Refining a minibinder against phage L5 Gp24

The starting design was a 73-residue minibinder that laid two helices against the tail assembly protein Gp24 of Mycobacterium phage L5.

Target sequence: MTNVFTIDAFREEVKKKYAPVLIGLSDDVTVELKPLLKLGQKAREAVVEVFKEFADIPDLEEDDDDELVDEYSLQVCDIIAKAFRLIATKPKKLIAALDEEPDPRIRAELYAAVLNTWKRETQLGEAAPSPS

Starting binder sequence: SRTILGFYQWMVEFLRWLIQQPVVVMVEIDEAAERGSGMTEEEYKAAIEGYEALIEKLKAKIKRLEAKIEAMQ

The predicted pose of the binder on its target:
Amino acid sequence: MTNVFTIDAFREEVKKKYAPVLIGLSDDVTVELKPLLKLGQKAREAVVEVFKEFADIPDLEEDDDDELVDEYSLQVCDIIAKAFRLIATKPKKLIAALDEEPDPRIRAELYAAVLNTWKRETQLGEAAPSPS
Amino acid sequence: SRTILGFYQWMVEFLRWLIQQPVVVMVEIDEAAERGSGMTEEEYKAAIEGYEALIEKLKAKIKRLEAKIEAMQ
Repeated sequence: MTNVFTIDAFREEVKKKYAPVLIGLSDDVTVELKPLLKLGQKAREAVVEVFKEFADIPDLEEDDDDELVDEYSLQVCDIIAKAFRLIATKPKKLIAALDEEPDPRIRAELYAAVLNTWKRETQLGEAAPSPS
Repeated sequence: SRTILGFYQWMVEFLRWLIQQPVVVMVEIDEAAERGSGMTEEEYKAAIEGYEALIEKLKAKIKRLEAKIEAMQ
């Protein structure tokens, strides 16, 4: 046990790379987000094409008003929603739940929080030489 | 993070993560390969230039946002 590495332990470590990220929407409604390694090649390419759009969002200027900040926030939501349509098993339910938030800035934070969770959990599946 | 500063900090972290993903390289190569059966020398060179242009674009965005973050503090 202490110095023995088992096949079952290796199997569980490998399975984490392919494990879905689970997002609870309500008491008994859960949406799965597929990790990068479980996406087919075309889906992975589409996800990267979506994320490239963040570079195209115009930067805000110091004197931009609240309407422009709201538009920026909605652009962030729109891009992340495109990603969810590619990685989520039930993207319409996820997006509808997030869109219940009427404040564009808070809505964008919710979208970003879900995407950050996916990003963090999908990195656990990457093959890295560093110790855990 | 409840302000523009929070969005910029998030975007910088996310774009830095994106640059590190091996799939970014594969996307540019796959787009070149889809234009034809196999790759000519010109197609391969174009794919590498596309990857380099994408990385430069992402790095430039990060640098602009970092400057705005610094100015807001």

The first helix set Trp10, Phe14 and Trp17 against a largely hydrophobic target surface that included Phe51, Phe54 and Leu115. The second used Lys57, Lys61, Arg64 and Lys68 to form salt bridges along the target's Asp56, Asp59 and Glu61. All structures were modelled, and every effect on binding was judged from a prediction model's scoring of the interface, without any measurement. Each variant was made from the best design so far, called the parent.

The first variant was p.Ile4Tyr + p.Phe14Leu + p.Trp17Tyr. On the target, Ile4 had touched Leu60 and Val69, Phe14 a patch around Phe51 and Phe54, and Trp17 another around Leu36 and Trp118. It ranked far lower than the parent. The binder could not be placed reliably, so no contacts explained the loss.

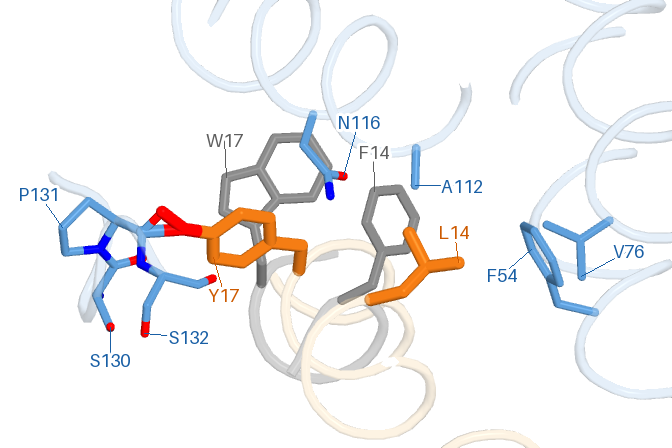
p.Trp17Tyr + p.Phe14Leu, with the old binder overlaid on the new pose, old side chains gray, new ones orange, and target residues including Phe54 and Asn116 blue. In every panel, a dashed line is a polar contact in that particular model; a bond that most other predictions lack is treated as absent in the text.

The single substitution p.Trp10Val replaced a ring that had contacted target Phe54, Ile80, Ala112 and Leu115 and hydrogen-bonded to Asn116. It was predicted to weaken binding greatly. No dependable pose emerged, but valine probably could not fill the indole's space, and its side chain had no hydrogen-bond donor.

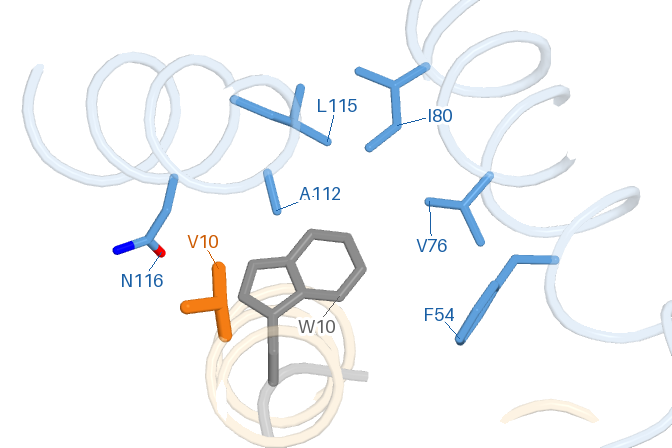
p.Trp10Val among target Phe54, Ile80, Ala112 and Asn116.

In p.Glu31Lys + p.Glu34Trp + p.Leu54Asp, neither glutamate had kept a steady target contact, while Leu54, in the second helix, had rested against target Lys52. This variant ranked higher and became the parent. Asp54 formed a salt bridge with that lysine, despite lying near the target's like-charged Glu49. The bridge may have helped, although Lys31 and Trp34, still without steady contacts, could have acted indirectly.

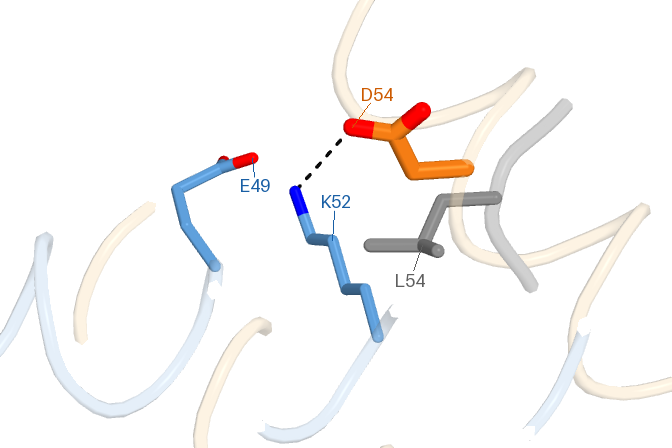
p.Leu54Asp beside target Glu49 and Lys52.

Next came p.Thr3Tyr + p.Glu28Tyr + p.Leu65Arg. In the new parent, Thr3 had touched target Arg105, Glu28 had paired with target Arg44, and Leu65 had grazed target Asp59. The variant was far inferior by the score. Tyr3 hydrogen-bonded to target Ser73 and Arg65 bridged to Asp59, but the Arg44 pairing vanished and the binder shifted, separating Trp10 from target Ile80. The new bonds apparently did not repay the disturbance.

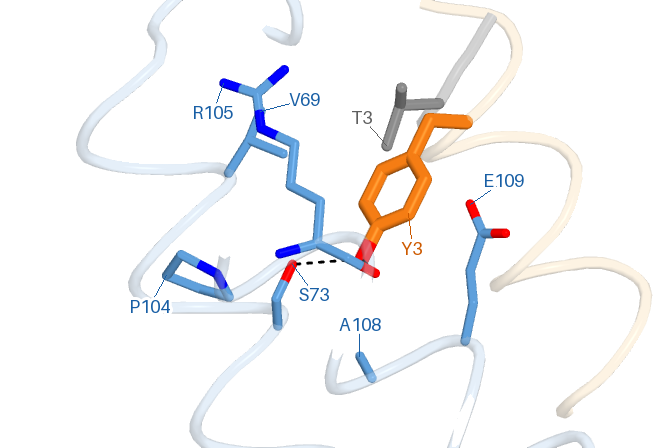
p.Thr3Tyr with target Val69, Ser73, Arg105 and Glu109.

The variant p.Met11Tyr + p.Gln21Val + p.Leu65Arg changed a methionine that had lain against target Phe54 and two residues that had only brushed target Leu36 and Asp59. It ranked far lower. In an altered pose, Tyr11 met target Val76, Val21 reached target Phe51, and Arg65 again paired with Asp59. Tyrosine may have been too bulky beside Phe54, but Arg65, shared with the previous variant, was also suspect.

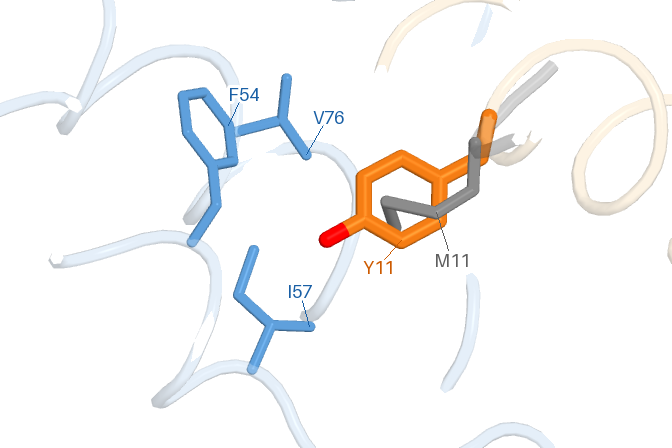
p.Met11Tyr near target Phe54, Ile57 and Val76, with the old binder overlaid on the new pose.

Before p.Phe7Arg + p.Phe14Leu + p.Lys57Glu, Phe7 had contacted target Tyr72, Ser73 and Ala108, Phe14 had occupied its hydrophobic patch, and Lys57 had paired with target Asp56. The combination was predicted to weaken binding. The pose moved, Leu14 lacked the contacts with target Phe51 and Leu115, and Arg7 and Glu57 sat near target Arg105 and Asp56, respectively. Both poorer packing and like-charge repulsion were plausible causes.

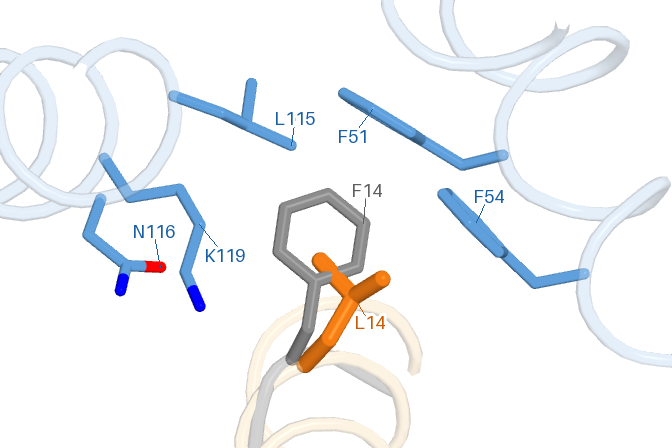
p.Phe14Leu with target Phe51, Phe54, Leu115 and Lys119.

With p.Trp10Arg + p.Asp54Leu + p.Lys57Phe, the residues replaced were the tryptophan beside target Phe54 and the salt-bridge partners of target Lys52 and Asp56. The result was far inferior by the score. The binder shifted, with Arg10 pairing with target Glu109, and Leu54 and Phe57 leaning on Lys52. Given the earlier valine result, losing the tryptophan was the likeliest cause, though it was not isolated here.

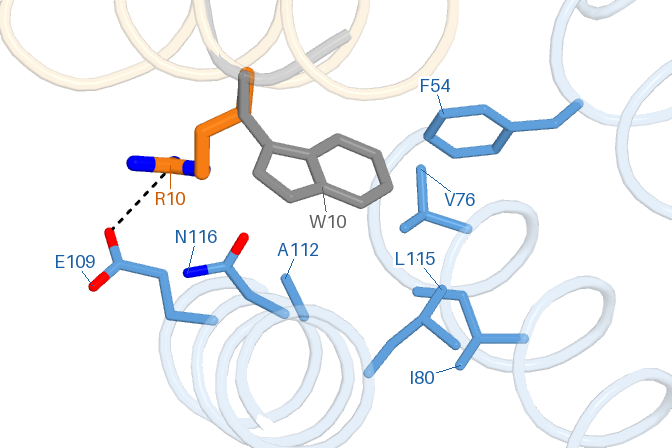
p.Trp10Arg with target Phe54, Ile80, Glu109 and Asn116.

In p.Ile4Trp + p.Val25Thr + p.Lys61Glu, Ile4 had touched target Leu60 and Val69, Val25 had skimmed target Glu45, and Lys61 had bonded to the target's Asp59 and Ile57 backbone. The variant ranked about level, and the parent was kept. Trp4 retained the isoleucine's partners, Thr25 had no steady contact, and Glu61 lost both polar links. A new salt bridge from binder Arg2 to target Glu62 may have compensated.

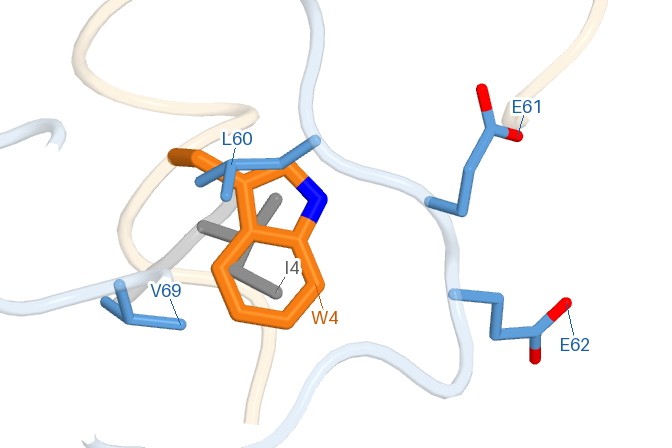
p.Ile4Trp beside target Leu60, Glu61, Glu62 and Val69.

The substitutions p.Leu15Tyr + p.Trp17Phe + p.Leu18Phe clustered in the first helix. Leu15 had touched target Phe54, Leu18 target Phe51, and Trp17 a broad target patch including Leu36, Phe51 and Trp118. This variant ranked lower. Tyr15 and Phe18 kept those partners in a shifted pose, but Phe17 contacted only target Asn116, suggesting that the smaller ring could not span the tryptophan's site.

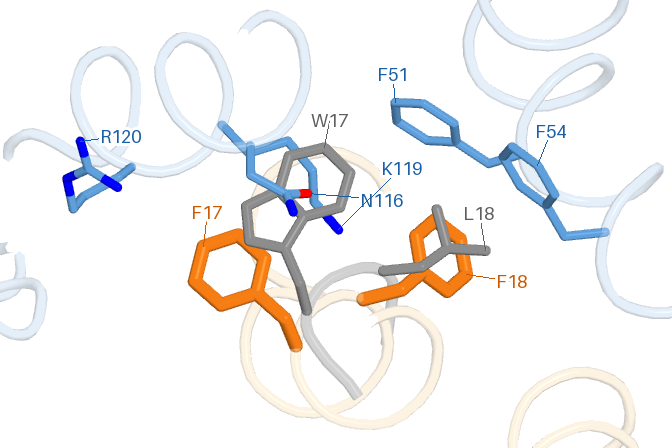
p.Trp17Phe + p.Leu18Phe near target Phe51, Asn116 and Lys119, with the old binder overlaid on the new pose.

On its own, p.Tyr8Leu replaced a residue that had hydrogen-bonded to the backbone of target Leu60, in a loop. Predicted binding was essentially unchanged, and the parent stayed. Leu8 made only glancing contact with Leu60, while binder Ile4 and Phe7 gained contacts along that loop, perhaps offsetting the missing bond.

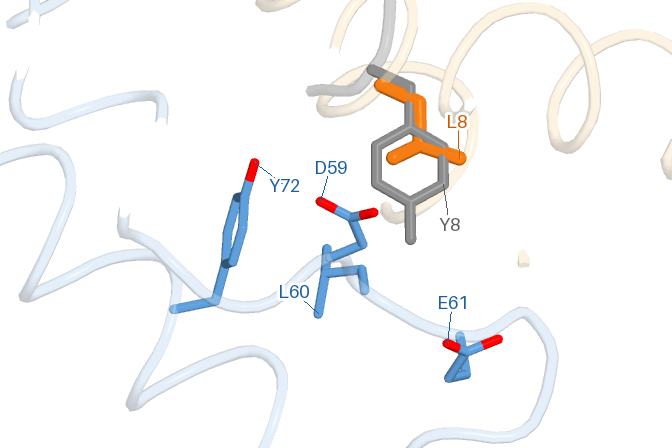
p.Tyr8Leu with target Asp59, Leu60, Glu61 and Tyr72.

In p.Leu18Tyr + p.Pro22Ile + p.Asp54Leu, Leu18 had touched target Phe51, Pro22 had lacked a steady partner, and Asp54 had paired with target Lys52. The variant was superior by the score and became the parent. Tyr18 lay against target Val48, Phe51 and Lys52 and hydrogen-bonded to the backbones of Val48 and Lys52. Ile22 just reached Val48, and the restored Leu54 touched Lys52, showing that the salt bridge was dispensable here. Tyrosine's combination of ring and hydroxyl was a likely contributor, though removing proline might also have steadied the helix.

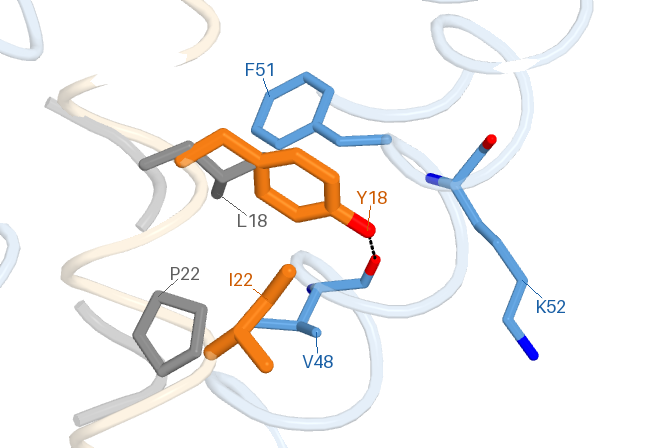
p.Leu18Tyr + p.Pro22Ile with target Val48, Phe51 and Lys52.

From this parent came p.Phe7Tyr + p.Ile22Phe + p.Met72Tyr. Phe7 had contacted target Leu60 and Val76, Ile22 had grazed target Val48, and Met72 had touched target Glu62. It scored about the same and was not carried forward. Tyr7 hydrogen-bonded to target Ser73, Phe22 nestled among target residues including Leu36 and Trp118, and Tyr72 stayed on Glu62. Binder Val25 lost contacts, however, which may have cancelled the gains.

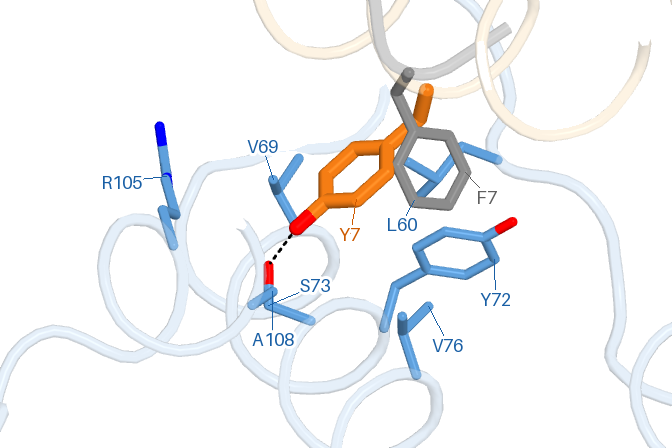
p.Phe7Tyr among target Leu60, Tyr72, Ser73 and Val76.

The variant p.Phe7Asp + p.Trp10Leu + p.Phe14Met exchanged aromatic residues on successive helical turns, which together had covered target Phe51, Phe54, Leu60, Ile80 and their neighbours. It was predicted to weaken binding sharply. Asp7 paired with target Arg105 and Met14 kept the phenylalanine's partners, but Leu10 touched only target Ala112. The binder also moved, breaking the hydrogen bonds of its Tyr18. Once more, a smaller residue at position 10 seemed a poor anchor.

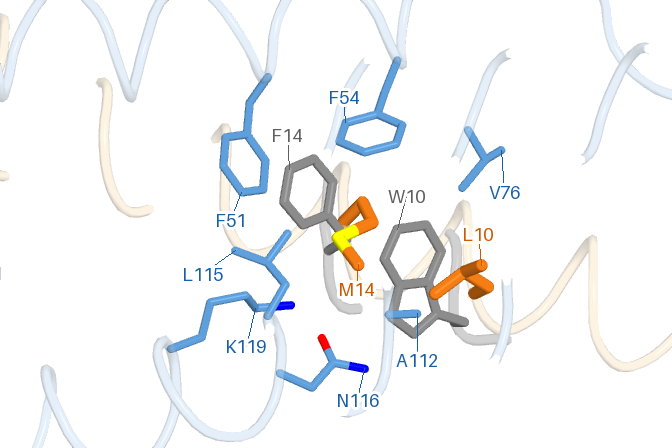
p.Phe14Met + p.Trp10Leu with target Phe51, Phe54, Ala112 and Leu115.

The substitution p.Tyr8Asn changed a residue that had both rested on target Leu60 and hydrogen-bonded to its backbone. It ranked higher and became the parent. Asn8 kept the bond without the ring, while binder Ile4 gained target Glu61, and binder Phe7 traded target Val76 for Tyr72 and Ala108. Since leucine had been neutral in an earlier parent, the benefit plausibly came from reducing bulk while preserving the bond.

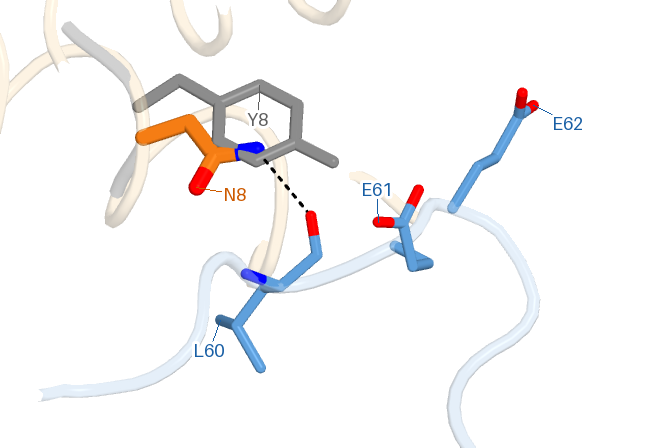
p.Tyr8Asn beside target Leu60, Glu61 and Glu62.

That variant was the best overall, ranking far higher than the start, with a confidently predicted interface. It carried p.Tyr8Asn + p.Leu18Tyr + p.Pro22Ile + p.Glu31Lys + p.Glu34Trp, position 54 having returned to leucine.

Final binder sequence: SRTILGFNQWMVEFLRWYIQQIVVVMVEIDKAAWRGSGMTEEEYKAAIEGYEALIEKLKAKIKRLEAKIEAMQ

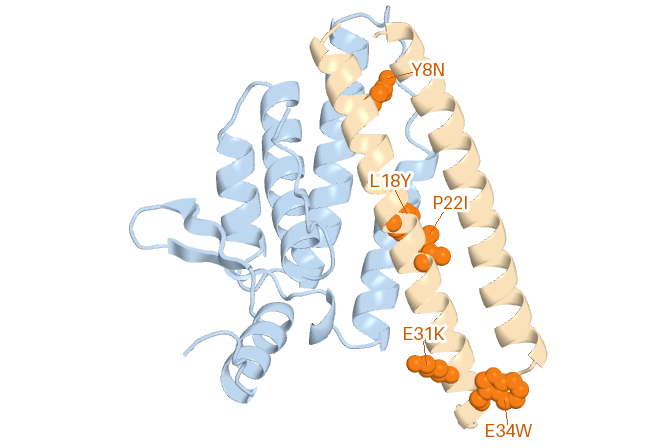
The whole final complex, with the target pale blue, the binder pale orange and side chains that differ from the start as orange spheres.

For this target, the predictions favored an aromatic face on the binder's first helix. The evidence was clearest for Trp10, which covered target Phe54, Ile80 and Ala112 and bonded to Asn116. Phe14, Trp17 and Tyr18 around target Phe51 were supported only by combined substitutions. Toward the target's Leu60 loop, the preferred design had hydrophobic residues at positions 4 and 7 and a small hydrogen-bonding side chain at 8. It also kept Glu28 opposite target Arg44, and positive charges at 57, 61, 64 and 68 along the target's acidic stretch, although one variant tolerated reversal at 61.

The predictions disfavored variants that replaced Trp10, shrank the residues at 14 or 17, or combined like-charge pairings at 7 and 57. Every variant in which the pose shifted ranked lower, even when it gained salt bridges or hydrogen bonds.